# Changing a minibinder against a Nudix hydrolase domain-containing protein

The target is a Nudix hydrolase domain-containing protein from Candidatus Micrarchaeota.

Target sequence: MRKRVLGVKPVIKALACGLLGDGGRYLFLKQVDRHGIERLTLPCVLVYSGRSPVAELRGEFPGQTGIDGEIHEIIYEGRYNAGTRRRKNWVPCLVFKVTAKKRRAAPSSEFSGFRWLSLEDAKKQKLGRKSEWLKKVRSFPKAGT

Starting binder: MKMKQVNYKSKDGGVDLFAYARQREKGKFNVFIFVKIGDTVISLWLENKTKEEIEEKIEKEFDEAGLNSPKEIKKREEALRIVLKLLDVLE

Structure prediction before any mutation:
């Protein structure tokens, strides 16, 4: 007996983030919450059941950033609570290396802006919930290690 | 600290696999697997499991998804072989 094709409820299976670097700095997007607080986040997408993390990130990255990025290997695996504090739903946070020929950001209207920050500097900022895992990162491994 | 991934598509399009693995400690891995066999799609995240535990869990997911015809068995074996080889490379 086969499991269905028709989804019941879509289930979040992962958070996919794109890490686009330039000279020791990385692209972060600014997003203002409903209380007026600016927070930084990597470009990222929730990956629902039935979807590939690479394909979803490839599809979303240019719309969020205005940058035509090439998605490469995962360079960091973290954990993300896609649920609530009371009803937790832990999924992997998969961080992909991204490269681009042209790195002029033009964020979509859902974002108030962007910044290029080192990891050290980003960890000092107010981070969006989807990027809080950055507080635990000492360094990113070099591509292909 | 070692991590590897693979993107695989079979020639006939019957298997589409993305697999990621990271070694947590000797003999234990984290894996994330997205596999499409025909119209069936499975995503699985396992943390800190042995190669044997990972194989067992993937086989259980394939069984529960109903991938049990002779052709489907060959396709799931193909996908599993690639995942297990990925783990071997990490060790």
């Amino acid at each position: 007996m086969r499991k269905r094709v028709l989804g019941v409820k879509p289930v979040i299976k992962a958070l996919a983030c794109g890490l686009l670097g330039d000279g020791g700095r990385y692209l972060f997007l600014k997003q203002v919450d409903r209380h007026g607080i600016e927070r930084l986040t990597l470009p990222c997408v929730l990956v629902y059941s039935g979807r590939s993390p690479v394909a979803e990130l490839r599809g979303e990255f240019p719309g969020q950033t205005g940058i035509d990025g090439e998605i490469h290997e995962i360079i960091y695996e973290g954990r993300y609570n896609a649920g609530t504090r009371r009803r937790k739903n832990w999924v992997p946070c998969l961080v992909f290396k991204v490269t681009a020929k042209k790195r002029r950001a033009a964020p979509s209207s859902e974002f108030s802006g962007f910044r290029w920050l080192s990891l050290e500097d980003a960890k000092k900022q107010k981070l969006g919930r989807k990027s809080e895992w950055l507080k635990k990162v000492r360094s990113f491994p070099k591509a292909g290690t | 600290m070692k991590m590897k991934q693979v993107n695989y598509k079979s020639k006939d399009g019957g298997v589409d696999l993305f697999a990621y693995a990271r070694q947590r400690e000797k003999g234990k891995f984290n894996v994330f697997i997205f596999v499409k066999i025909g119209d069936t799609v499975i995503s699985l995240w396992l943390e800190n499991k042995t190669k044997e535990e990972i194989e067992e869990k993937i086989e259980k997911e394939f069984d529960e998804a109903g991938l049990n015809s002779p052709k489907e068995i060959k396709k799931r074996e193909e996908a599993l072989r690639i995942v297990l080889k990925l783990l071997d490379v990490l060790e």

Every structure and binding outcome here is predicted by computer, not measured.

## Step 1: W45L

W45, on the binder's fourth strand, hydrogen-bonds to target E77 and rests against R79, W90, V91 and P92. Should W45L be adopted, the target is predicted to be held far more weakly. No reliable binding arrangement emerges, perhaps because leucine lacks the indole's broad face and hydrogen-bond donor. The starting design remains the baseline.

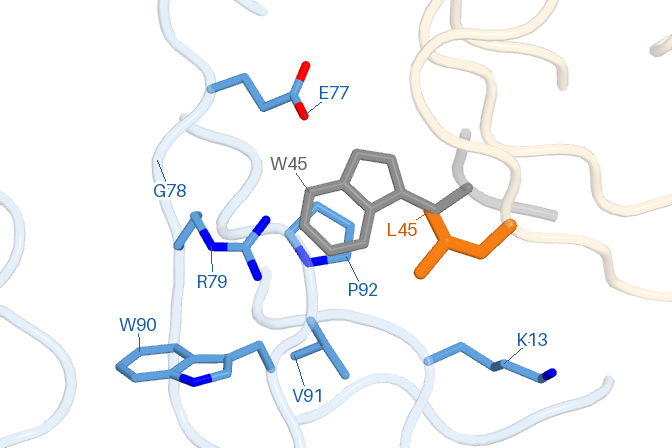
W45L near target E77, R79 and P92, with the old side chain gray, the new one orange and target residues blue. Throughout, dashed lines are the polar contacts of just the one model drawn; a bond that most other predictions lack is treated as absent in the text.

## Step 2: F34W and E77A

F34, on the third strand, lies against target loop residues R51 and S52. The binder's own E77, in its second helix, makes no lasting target contact. Under F34W and E77A, predicted binding is better, and this becomes the baseline. W34 keeps those loop contacts and also reaches G50, hydrogen-bonding to its backbone, while A77 stays off the target. The added bond is a plausible cause, but neither change is tested alone.

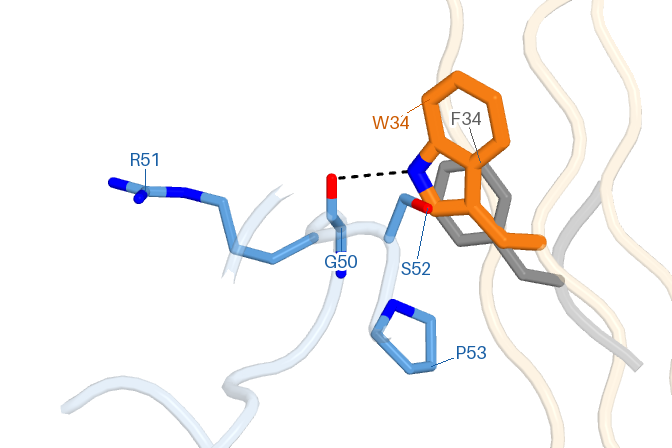
F34W beside target G50, R51 and S52.

## Step 3: A65E

A65, in the binder's first helix, only grazes target R2. The A65E mutant should bind about as the baseline does, and is not kept. E65 brushes target M1, R2 and K3, probably too lightly for its charge to matter.

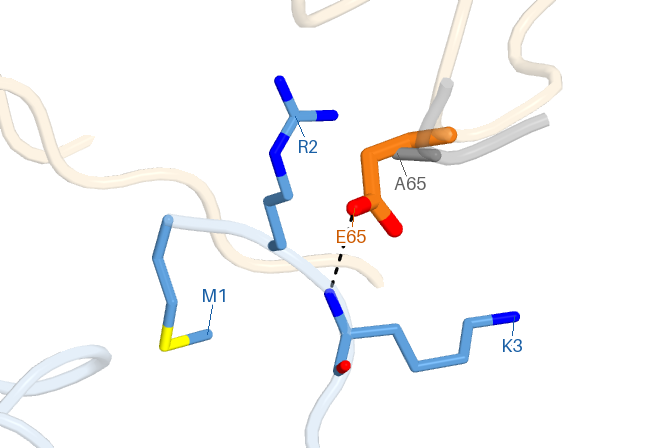
A65E near target M1, R2 and K3.

## Step 4: Q5R

Q5, on the first strand, leans on target E73 and hydrogen-bonds to the I74 backbone. Q5R is expected to weaken the complex greatly, so the baseline stands. R5 touches I74 and bonds to the H72 backbone instead, forming no salt bridge with E73. Binder S43 also loses a hydrogen bond to the target's G50 backbone. Arginine may be too long to preserve the original geometry.

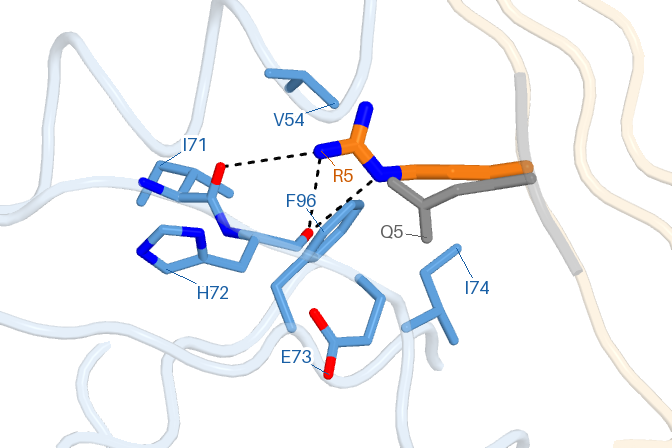
Q5R beside target H72, E73 and I74.

## Step 5: Y20Q and A65S

Y20, on the second strand, contacts target I74, L94 and E77, hydrogen-bonding to the last; A65 grazes R2. Should Y20Q and A65S be adopted, the predicted hold on the target is far weaker, so both are dropped. The binder has no dependable placement. Y20 is the more involved residue, but the pairing leaves the cause open.

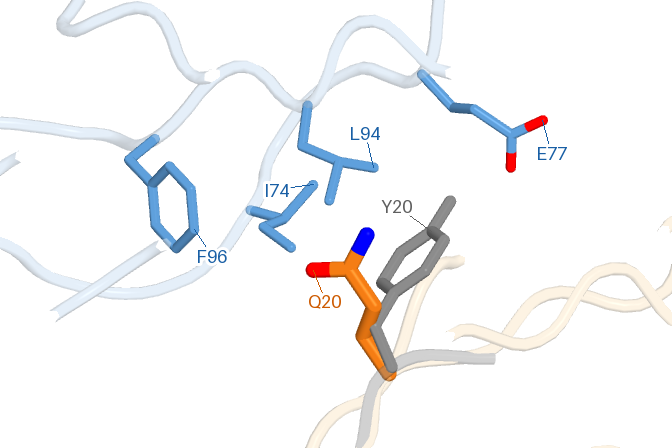
Y20Q laid onto the baseline's pose, near target I74, E77 and L94.

## Step 6: W45R

In the current baseline, W45 rests on target E77 and P92. Under W45R, computed binding is much worse, and tryptophan stays. The complex again cannot be placed reliably. Arginine could in principle pair with E77, yet fares as poorly as leucine, suggesting that the large ring matters.

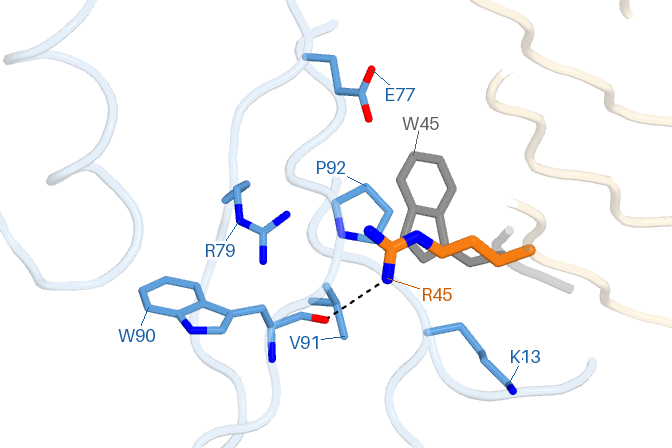
W45R near target E77, R79 and P92.

## Step 7: F32P

F32, on the third strand, sits against target K13, P53 and L94. The F32P mutant should bind far less avidly than the baseline, and is discarded. No trustworthy arrangement is found. Proline removes both the aromatic ring and a backbone NH, so it probably harms the strand as well as the contact.

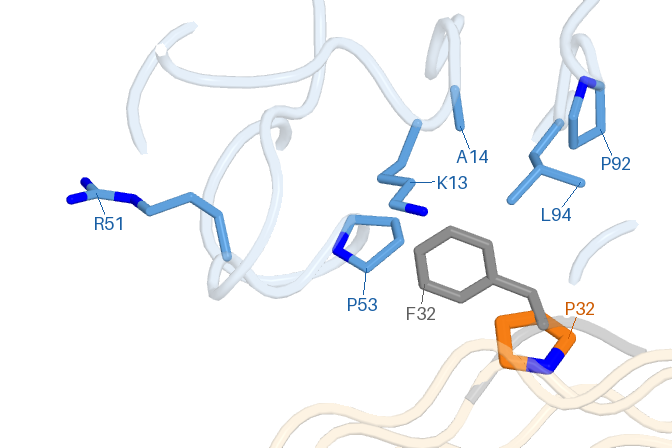
F32P near target K13, P53 and L94.

## Step 8: M3P and N30A

M3, on the first strand, lies against target I74 and I75, while N30, on the third, hydrogen-bonds to target E77. Together, M3P and N30A are expected to weaken the complex severely, and neither is kept. The binder's position becomes uncertain. A distorted strand, a missing hydrogen bond or both could be responsible.

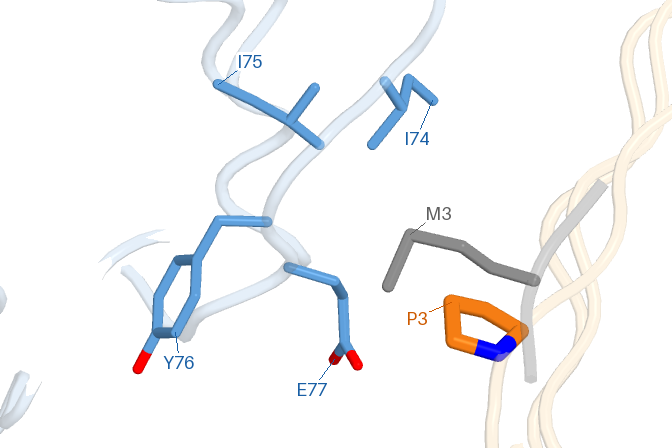
M3P beside target I74, I75 and Y76.

## Step 9: N7T and R22I

N7, on the first strand, just brushes target V54; R22, on the second, forms a salt bridge with target E77. Should N7T and R22I be adopted, the target is predicted to be held more weakly, so the baseline stands. T7 makes no lasting contact, and I22 touches E77 without a charge to pair with it. Binder R24 takes over the salt bridge, but W34 loses its bond to G50. The replacement bridge may not compensate, though the two changes cannot be separated.

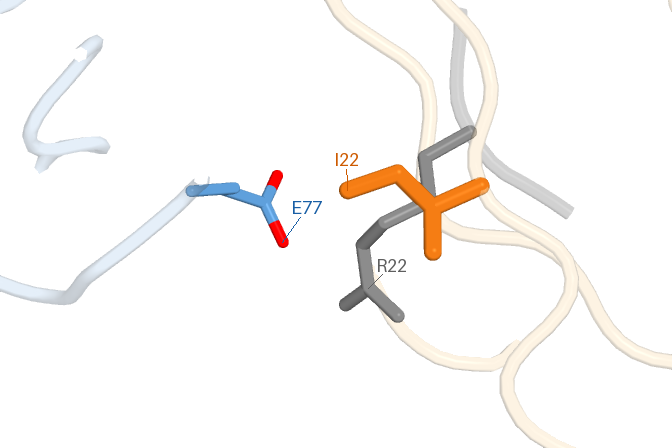
R22I beside target E77.

## Step 10: Y20N

Y20 spans target I74, E77 and L94 and hydrogen-bonds to E77. Under Y20N, predicted binding is essentially unaffected, and tyrosine is retained. N20 keeps only I74, and W34 loses G50, but binder Q5 and F18 gain contact with I74, and binder M1 with Y76. These gains may offset the losses. Losing the tyrosine is therefore not enough to explain step 5.

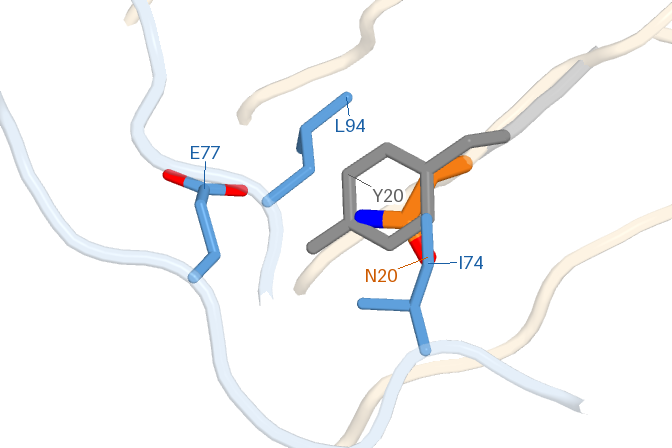
Y20N near target I74, E77 and L94.

## Step 11: F18Y and A65K

F18, on the second strand, nestles against target P53, V54 and F96; A65 grazes R2. The F18Y/A65K mutant should bind far less avidly than the baseline, and is set aside. The binder shifts, Y18 keeps only P53, K65 has no lasting contact, and S43 loses its bond to G50. A hydroxyl may fit this nonpolar patch poorly, although lysine near the target's positive N-terminus could also contribute.

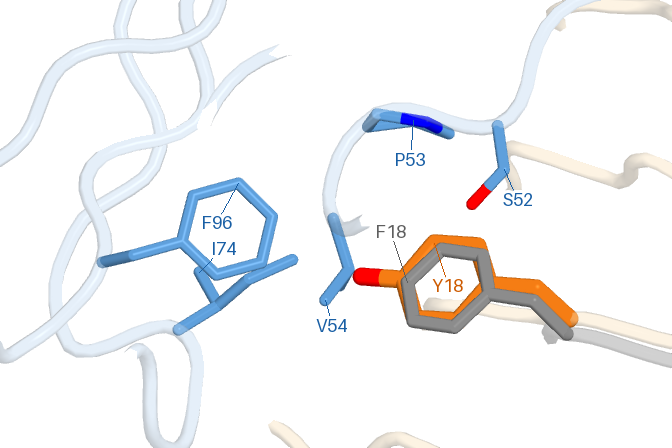
F18Y near target P53, V54 and F96.

## Step 12: F32Y

F32 contacts target K13, P53 and L94. F32Y is expected to leave the complex about as strong, and is not carried forward. Y32 keeps these partners and adds A14, suggesting that the ring does the work and there is room for a hydroxyl.

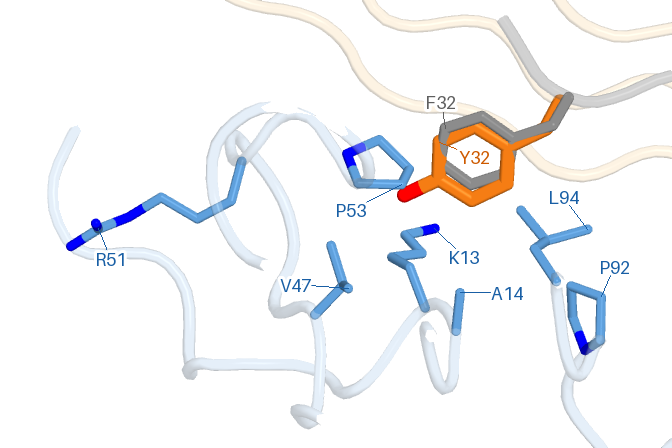
F32Y among target K13, A14, P53 and L94.

## Step 13: F32D

The baseline still has F32 against target K13, P53 and L94. Should F32D be adopted, the modelled hold on the target is far weaker, so phenylalanine stays. The binder docks differently, with D32 touching P53 and hydrogen-bonding to S52 and the V54 backbone. A small, charged side chain probably cannot replace a ring on this largely nonpolar surface.

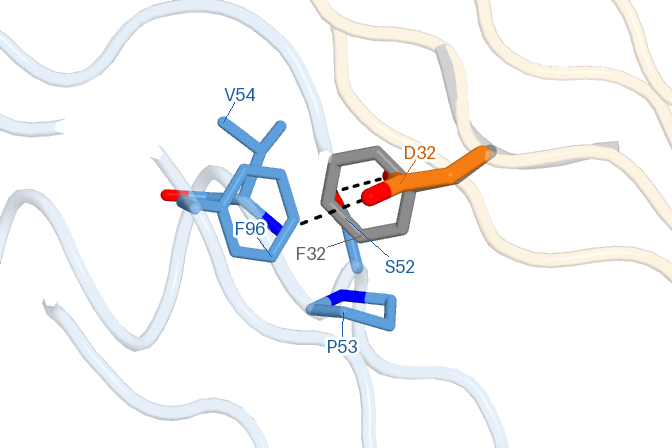
F32D near target S52, P53 and V54, with the old binder laid onto the new pose.

## Step 14: Q5T

Q5 touches target E73 and hydrogen-bonds to the I74 backbone. Under Q5T, predicted binding is better, giving a new baseline. T5 preserves both interactions, and binder E47 regains a salt bridge with target R79 seen in the starting design. The local contacts do not explain the gain, but threonine's preference for strands may steady this part of the binder.

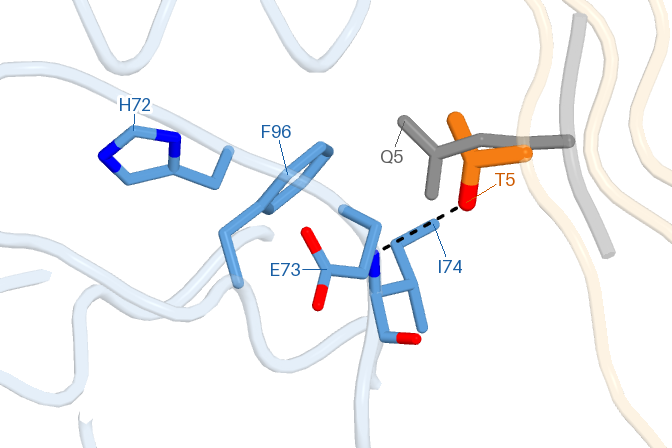
Q5T beside target E73 and I74.

## Step 15: M3L

M3 now lies along target I74, I75 and Y76. The M3L mutant should bind far less avidly than the baseline, and methionine stays. L3 has the same partners, while contacts elsewhere rearrange, with W34 bonding to the backbone of R51 instead of G50. The contacts leave so large a drop unexplained; branched leucine may fit less well than flexible methionine.

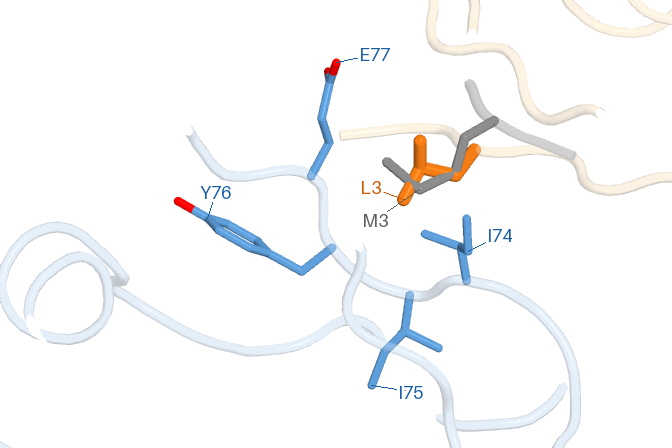
M3L against target I74, I75 and Y76.

## Step 16: V41E and S43H

Both positions are on the fourth strand: V41 touches target G50, and S43 hydrogen-bonds to its backbone. V41E and S43H are expected to weaken the complex greatly, and are dropped. E41 bonds to the G50 backbone, while H43 bonds to the R51 backbone and touches K13, S49 and G50. Across the interface, M3 loses I74 and Y76, and Y20 loses L94. The larger side chains may lever the binder out of position, though neither can be singled out.

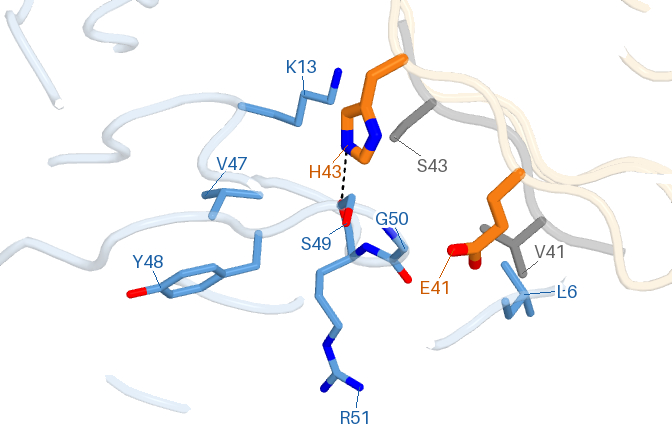
V41E and S43H near target K13, S49, G50 and R51.

## The final design

The best design, from step 14, carries Q5T, F34W and E77A. Its interface is modelled with confidence, and it is predicted to bind far better than the starting design.

Final binder: MKMKTVNYKSKDGGVDLFAYARQREKGKFNVFIWVKIGDTVISLWLENKTKEEIEEKIEKEFDEAGLNSPKEIKKRAEALRIVLKLLDVLE

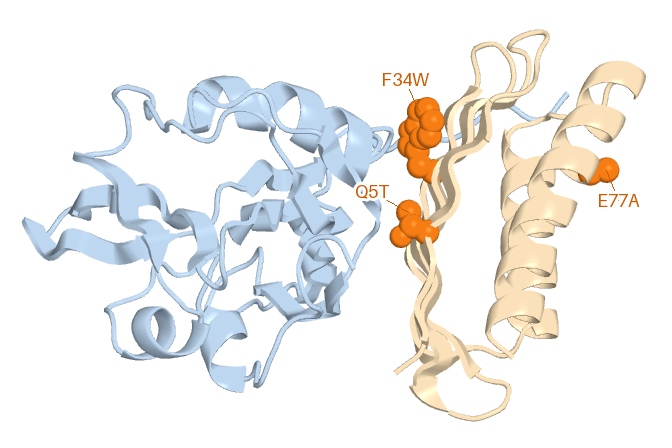
The final complex, with the target pale blue, the binder pale orange and the changed side chains as orange spheres.

## What this target wants from a binder

The predictions favor a sheet that presents aromatic rings: tryptophan at 45 against target P92 and E77, and phenylalanine or tyrosine at 32 against K13, P53 and L94. The best design also places F18 on target P53, V54 and F96, and W34 on the G50–S52 loop, though neither is tested in isolation.

Along target E73–Y76, they favor methionine at 3 and threonine at 5. Target E77 is met by polar partners, binder Y20, R22 and N30, although asparagine is tolerated at 20. Binder E47 pairs with target R79, and compact V41 and S43 sit beside G50.

The predictions argue against leucine or arginine at 45, proline or aspartate at 32, arginine at 5, leucine at 3, and the bulkier E41/H43 pair. New hydrogen bonds do not assure stronger predicted binding when they come at the expense of the existing fit.